Side-chain edits to a nanobody against an Asgard adenylate kinase

The starting design is a nanobody modelled against a putative adenylate kinase from the Asgard group, possibly a single domain of it. Every structure and effect here is computed, and none comes from a binding experiment.

Target: MQGKKLVILISGTPGTGKTTVADILKDKFSALSINLTDVAIANDFILESDAQRQTKVANLEKLIPYMENLISSHSNNIVIEGHYADVIPDSLISVFIILRTEPHILKQRLIKKQFPPQKVQENLQSEILGACTSAALDNHDRNKIYEVDTSTASLEEIIEKTLILIEERPPSNVGRINWMQKLEDNELLKYF

Starting binder: EVQLQESGGGLVQAGGSLRLSCAASGRTFSLLNVGWFRQAPGKEREFVAEITAFGGNTYYADSVKGRFTISRDNAKNTVYLQMNSLKPEDTAVYYCAAYYSGYDIYVYWGQGTQVTVSS

The two are predicted to dock like this:
Amino acid sequence: MQGKKLVILISGTPGTGKTTVADILKDKFSALSINLTDVAIANDFILESDAQRQTKVANLEKLIPYMENLISSHSNNIVIEGHYADVIPDSLISVFIILRTEPHILKQRLIKKQFPPQKVQENLQSEILGACTSAALDNHDRNKIYEVDTSTASLEEIIEKTLILIEERPPSNVGRINWMQKLEDNELLKYF
Amino acid sequence: EVQLQESGGGLVQAGGSLRLSCAASGRTFSLLNVGWFRQAPGKEREFVAEITAFGGNTYYADSVKGRFTISRDNAKNTVYLQMNSLKPEDTAVYYCAAYYSGYDIYVYWGQGTQVTVSS
Repeated sequence: MQGKKLVILISGTPGTGKTTVADILKDKFSALSINLTDVAIANDFILESDAQRQTKVANLEKLIPYMENLISSHSNNIVIEGHYADVIPDSLISVFIILRTEPHILKQRLIKKQFPPQKVQENLQSEILGACTSAALDNHDRNKIYEVDTSTASLEEIIEKTLILIEERPPSNVGRINWMQKLEDNELLKYF
Repeated sequence: EVQLQESGGGLVQAGGSLRLSCAASGRTFSLLNVGWFRQAPGKEREFVAEITAFGGNTYYADSVKGRFTISRDNAKNTVYLQMNSLKPEDTAVYYCAAYYSGYDIYVYWGQGTQVTVSS
């Protein structure tokens, strides 16, 4: 029996390294690489935008069937990256990788990327509370979900760990990265 | 899975008031920015108001400023839209929508509730 295709989701707060990891996994698995927001924009699945908040509106009634068809019709491996990748139905995916980054390191990356201060704070709060992991647990089988810490490890180490998770499927480590537990109370107050 | 359900719509005379509610399921409500949109017949869906997950900051479309107030009750997993001084132009289906703070894209939607303002 031929091996089945892999459908790999990658999510994480902006600044955790999603695109970099997705690009390398694309090459390693000879996969079609998809950025979920780019697909939504290219197919006019973005409705109105709120200029005050710079917030987009995704038409999930069109986006999800489009992704179902794309995944079902593609014969080779697929890597889908996006911070809201949890909206992809669980029945269509093989494994879901959540990238996590320590808040003080994430802050420096977001400032370097020139995010507005309000957006920096919102992203840090989301990472501290584990929003991407919570969203994944709400929508996906916990045994498909793995967290990878991208804070200080080299890119080579991050990819090696990620490949082991994808290929060997050890018992899931979801929930092991808990920034609330690691931060002192006075440091938590800075972010909230 | 996050599911949103609106209630409180109905028929009201111009100058009157209504309060819409948006009840959210799931354990992640405190992480969600929640907004209201509306769509009148033959028109595009438009932004009405948003309340943020952190800090409770509020934002309003110009057409409703001073008349509508958005608020949230995290203990009840509910967002409210208090609509005062209603005008016939406010007649629309009102939708609750949400997204995780920091994601900047509304991905969760309710089914909508009709508001009709008679002159």

Numbering is sequential along each chain and follows no antibody scheme. The binder's CDR3 makes most of the contacts. Its D104 and Y106 form backbone hydrogen bonds with a target strand at K56 and A58, while its Y103 lies against target H83, Y84 and C132. CDR1 and CDR2 reach a target helix around L129, and framework residues F37 and W109 cover target V57. Each candidate is compared with the baseline, the best design up to that point.

1. What follows from T28S in CDR1 together with F54V in CDR2?

Prediction: The pair is computed to be favorable and joins the baseline. T28 only grazes the target, whereas S28 hydrogen-bonds to target D138, as binder Y100 now does too. The smaller V54 gives up target L129 but keeps Q125 and F192. The new polar contacts may outweigh the lost packing, though neither edit is tested alone.

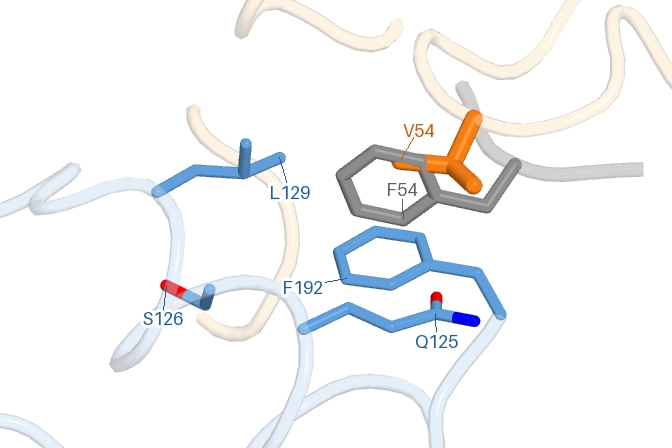
F54V beside target Q125, L129 and F192, with the old side chain gray, the new one orange and target residues blue. In every panel, a dashed line is a polar contact in that particular model; only those that persist from model to model count as bonds in the text.

2. How does CDR3 respond to Y103F with D104G?

Prediction: The calculation strongly favors the pair, and both edits are kept. F103 loses the tyrosine's hydrogen bonds to target H83 and D86, but stays against H83 and Y84 and adds A131, C132 and A135, a largely nonpolar patch suited to a plain ring. G104 retains the backbone bond to target K56, shedding both a salt bridge with K119 and a like-charge approach to E122. Either edit could be responsible.

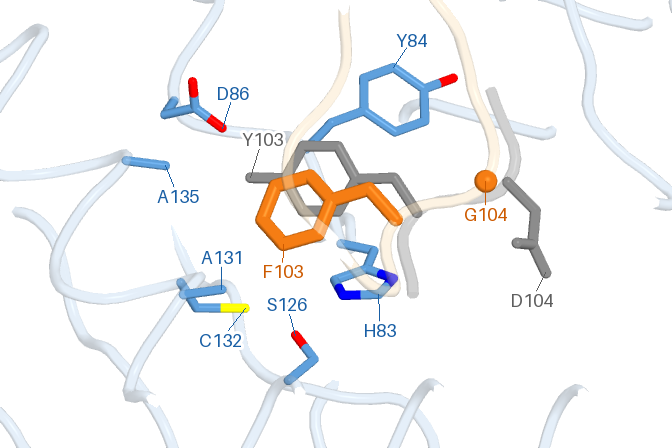
Y103F and D104G with target H83, Y84, D86, A131, C132 and A135.

3. What if two tyrosines give way to smaller polar residues, through Y59Q in CDR2 and Y99D in CDR3?

Prediction: The effect is strongly negative, and the baseline stands. Y59 normally rests against target R53, while Y99 hydrogen-bonds to R53 and covers T55. The candidate cannot be placed reliably, so its contacts are unknown. Losing aromatic cover on this part of the target is a plausible cause.

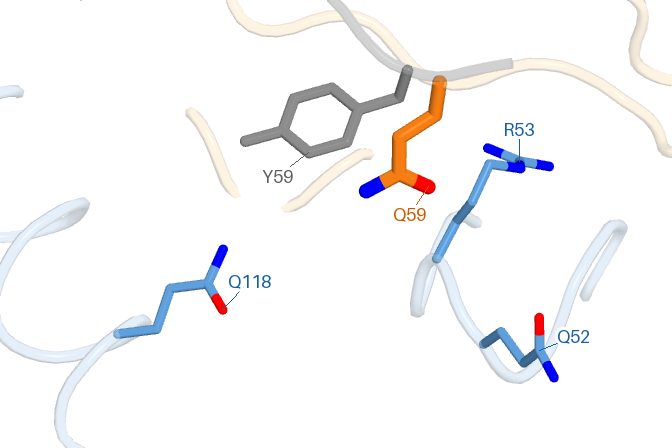
Y59Q near target Q52, R53 and Q118.

4. How does L31M in CDR1 fare?

Prediction: It is disfavored by the calculation and is dropped. Methionine keeps leucine's contact with target L129 and also reaches S134, so the contacts do not explain the loss. Holding a more flexible side chain in place may carry a cost.

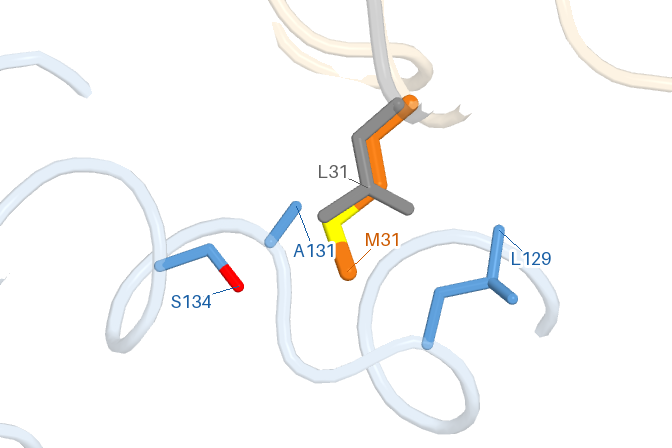
L31M beside target L129, A131 and S134.

5. What do S101H and F103M do together in CDR3?

Prediction: The calculation is essentially indifferent, so the baseline stays. H101 keeps the backbone bond to target S126, touches E122 and hydrogen-bonds to Q125. M103 holds target H83, now with a backbone bond, and C132, but loses Y84, A131 and A135. A gain at one position may offset a loss at the other.

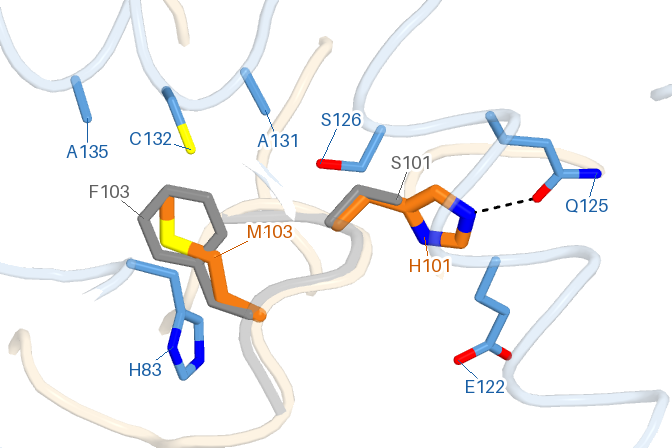
S101H and F103M among target H83, E122, Q125, S126 and C132.

6. What comes of placing phenylalanine in both CDR1 and CDR3, with L31F and Y106F?

Prediction: The pair is predicted to destabilize the complex greatly and is set aside. In the baseline, L31 meets target L129, and Y106 lies over T55 and V57 while pairing with the strand's backbone. No dependable arrangement emerges for the candidate, leaving open whether the added bulk or the missing hydroxyl matters more.

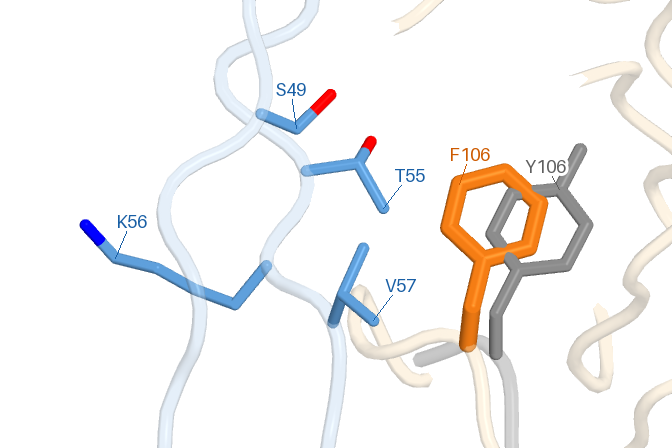
Y106F beside target S49, T55, K56 and V57.

7. What is the effect of Y59F in CDR2 combined with Y108K in CDR3?

Prediction: This candidate is computed to be highly unfavorable and is not kept. F59 still rests against target R53. K108, however, loses the tyrosine's hydrogen bonds to target D86 and N139 and only brushes D138 and N139, while binder V107 loses target L60. Despite the nearby acids, lysine forms no salt bridge, which makes position 108 the likelier cause.

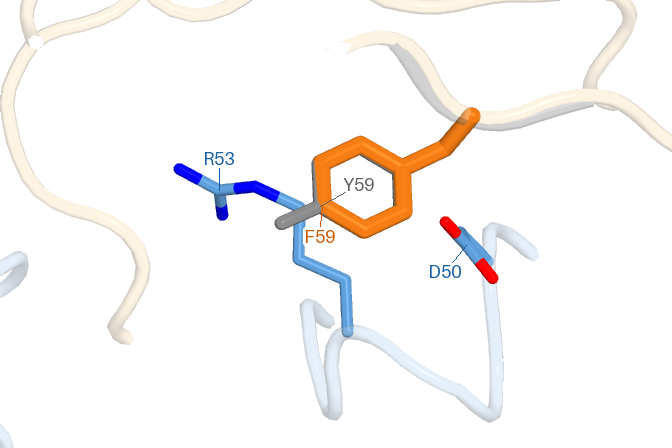
Y59F near target D50 and R53, with the old binder laid onto the new pose.

8. What happens when the neighboring CDR3 tyrosines undergo Y99R and Y100V?

Prediction: The effect is negative, and both tyrosines stay. R99 keeps target T55 but trades a hydrogen bond to R53 for a positive charge close to R53 and K119. V100 touches target A131, giving up A135 and the bond to D138. Binder F103 also loses target Y84, A131 and A135. Repulsion and looser packing could both contribute.

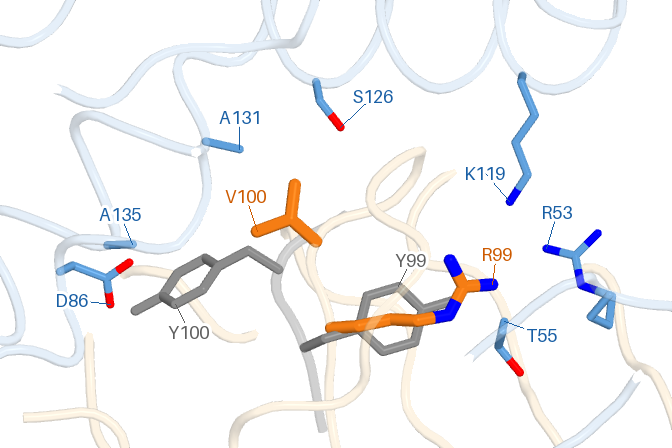
Y99R and Y100V with target R53, T55, K119, A131 and A135.

9. What does F103S do on its own in CDR3?

Prediction: It is predicted to destabilize the complex, so F103 remains. Serine touches only target H83, leaving Y84, A131, C132 and A135. This single edit suggests that the patch needs a sizable nonpolar side chain, consistent with methionine being tolerated in candidate 5.

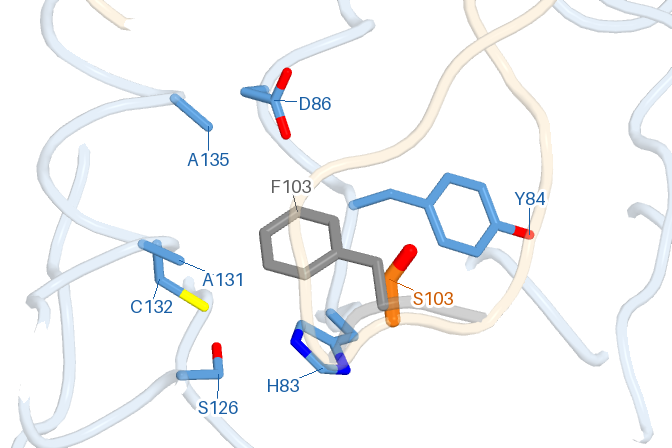
F103S with target H83, Y84, A131, C132 and A135.

10. How do Y59E in CDR2 and V107I in CDR3 work out?

Prediction: The calculation disfavors them, and neither is adopted. E59 keeps the tyrosine's contact with target R53 and adds a salt bridge, but sits near the negative D50. I107 adds target Y84 to valine's contacts with L60 and V87. Repulsion, the lost ring or crowding by isoleucine might outweigh these gains.

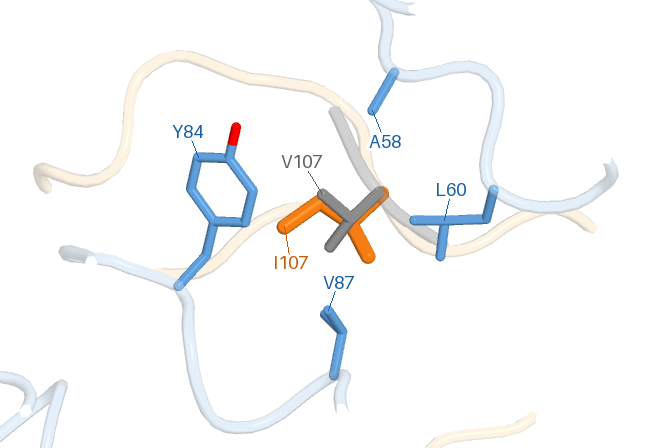
V107I among target A58, L60, Y84 and V87.

11. What does S101L change in CDR3?

Prediction: It is predicted to stabilize the complex and enters the baseline. The backbone bond to target S126 survives, and leucine now lies against Q125 and S126. Binder Y100 gains target A131 and S134, and binder Y59 gains Q52. A larger side chain probably covers helix surface that serine leaves open, as histidine may also do in candidate 5.

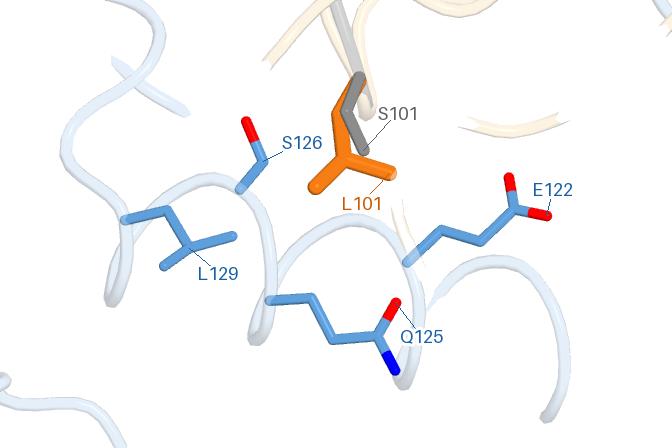
S101L beside target E122, Q125, S126 and L129.

12. What about T52S in CDR2?

Prediction: The computed effect is neutral, and T52 is retained. Threonine only skims target R53, and serine has no lasting target contact. Binder E50 loses its packing against target R53, and binder Y59 against Q52, apparently at little cost. The methyl group seems peripheral.

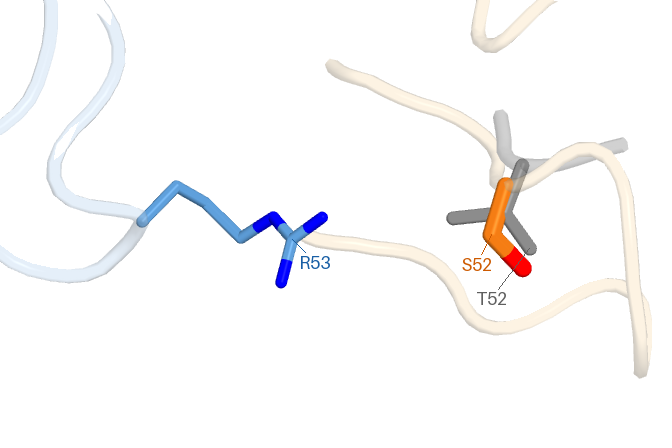
T52S near target R53.

13. What if G104E returns an acid to CDR3?

Prediction: The edit is computed to be unfavorable, so glycine stays. E104 keeps the backbone bond to target K56 and forms a salt bridge with K119, but approaches E122, just as the original aspartate does. Repulsion may cancel the bridge's benefit, or the loop may need glycine's flexibility. This suggests that D104G contributes to the gain in candidate 2.

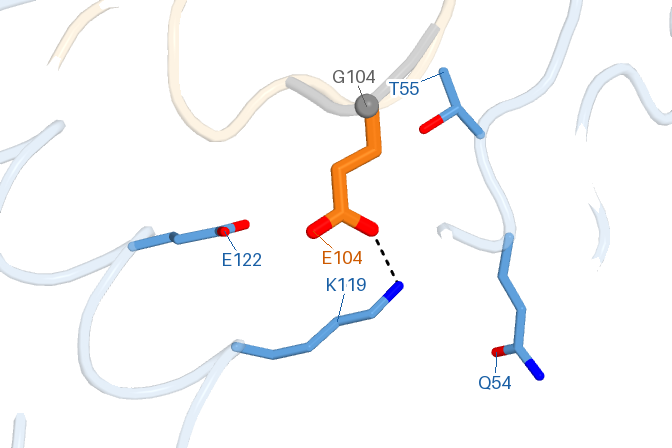
G104E near target Q54, T55, K119 and E122.

14. What results from Y59R in CDR2 with Y99D in CDR3?

Prediction: The pair is strongly disfavored by the calculation and is discarded. R59 forms a salt bridge with target D50, but loses Q52 and brings like charge against R53. D99 scarcely reaches target T55, which tyrosine covers. Binder F37 and F47 lose target S49 and D50, respectively. Y99D also appears in candidate 3, making it a suspect, although it is never isolated.

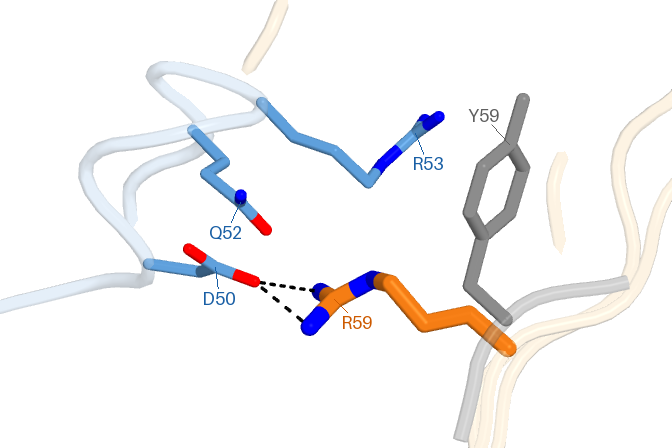
Y59R with target D50, Q52 and R53.

15. How does Y59F in CDR2 behave alone?

Prediction: The calculation shows no appreciable change, and the baseline keeps Y59. Phenylalanine meets target Q52 and R53 as tyrosine does, so the hydroxyl appears dispensable. This points to Y108K as the main cause of the loss in candidate 7, although the baseline has since gained L101.

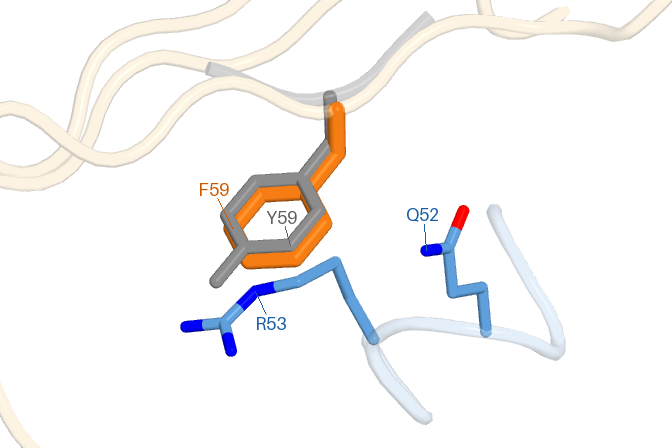
Y59F beside target Q52 and R53.

16. What is the effect of G102L with Y106T in CDR3?

Prediction: The effect is strongly negative, and neither edit is carried forward. G102 normally makes only glancing contact with target H83, E122, N123 and S126, while Y106 covers T55 and V57. The candidate's placement is too uncertain for its contacts to be read. Leucine may not fit where glycine sits, or threonine may leave the strand uncovered.

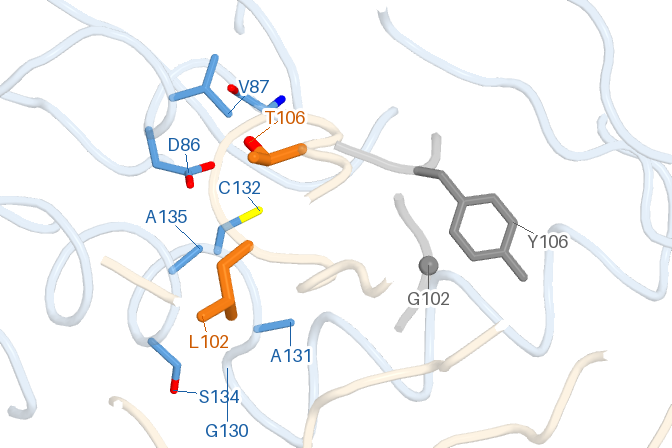
G102L and Y106T near target Y84, D86, C132 and A135, with the variant laid onto the earlier design's pose.

The best design overall is candidate 11, carrying T28S, F54V, S101L, Y103F and D104G. The calculation favors it strongly over the start and models its interface with confidence.

Final binder: EVQLQESGGGLVQAGGSLRLSCAASGRSFSLLNVGWFRQAPGKEREFVAEITAVGGNTYYADSVKGRFTISRDNAKNTVYLQMNSLKPEDTAVYYCAAYYLGFGIYVYWGQGTQVTVSS

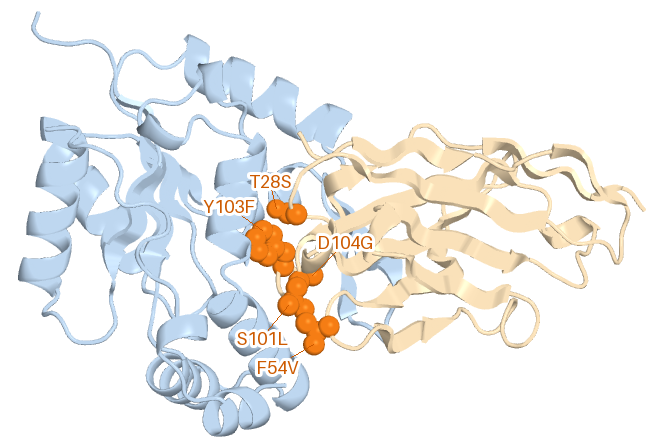
The whole final complex, with the target pale blue, the binder pale orange and side chains that differ from the start as orange spheres.

For this target, the predictions favor a CDR3 that pairs with the strand at K56 and A58 and covers the neighboring helices. Single edits support a large nonpolar side chain at binder 103, leucine over serine at 101, glycine over glutamate at 104 and leucine over methionine at 31. At binder 59, either tyrosine or phenylalanine serves against target Q52 and R53.

Less directly, paired edits favor keeping G102 and the binder's tyrosines: Y99 and Y106 over the strand, Y100 bonding to target D138, and Y108 bonding to D86 and N139. They also support binder S28 and V54, taken together.

The predictions discourage shrinking these CDR3 aromatics and placing charges near the target's mixed pairs, D50 with R53 and K119 with E122, where a salt bridge comes with a like-charged neighbor.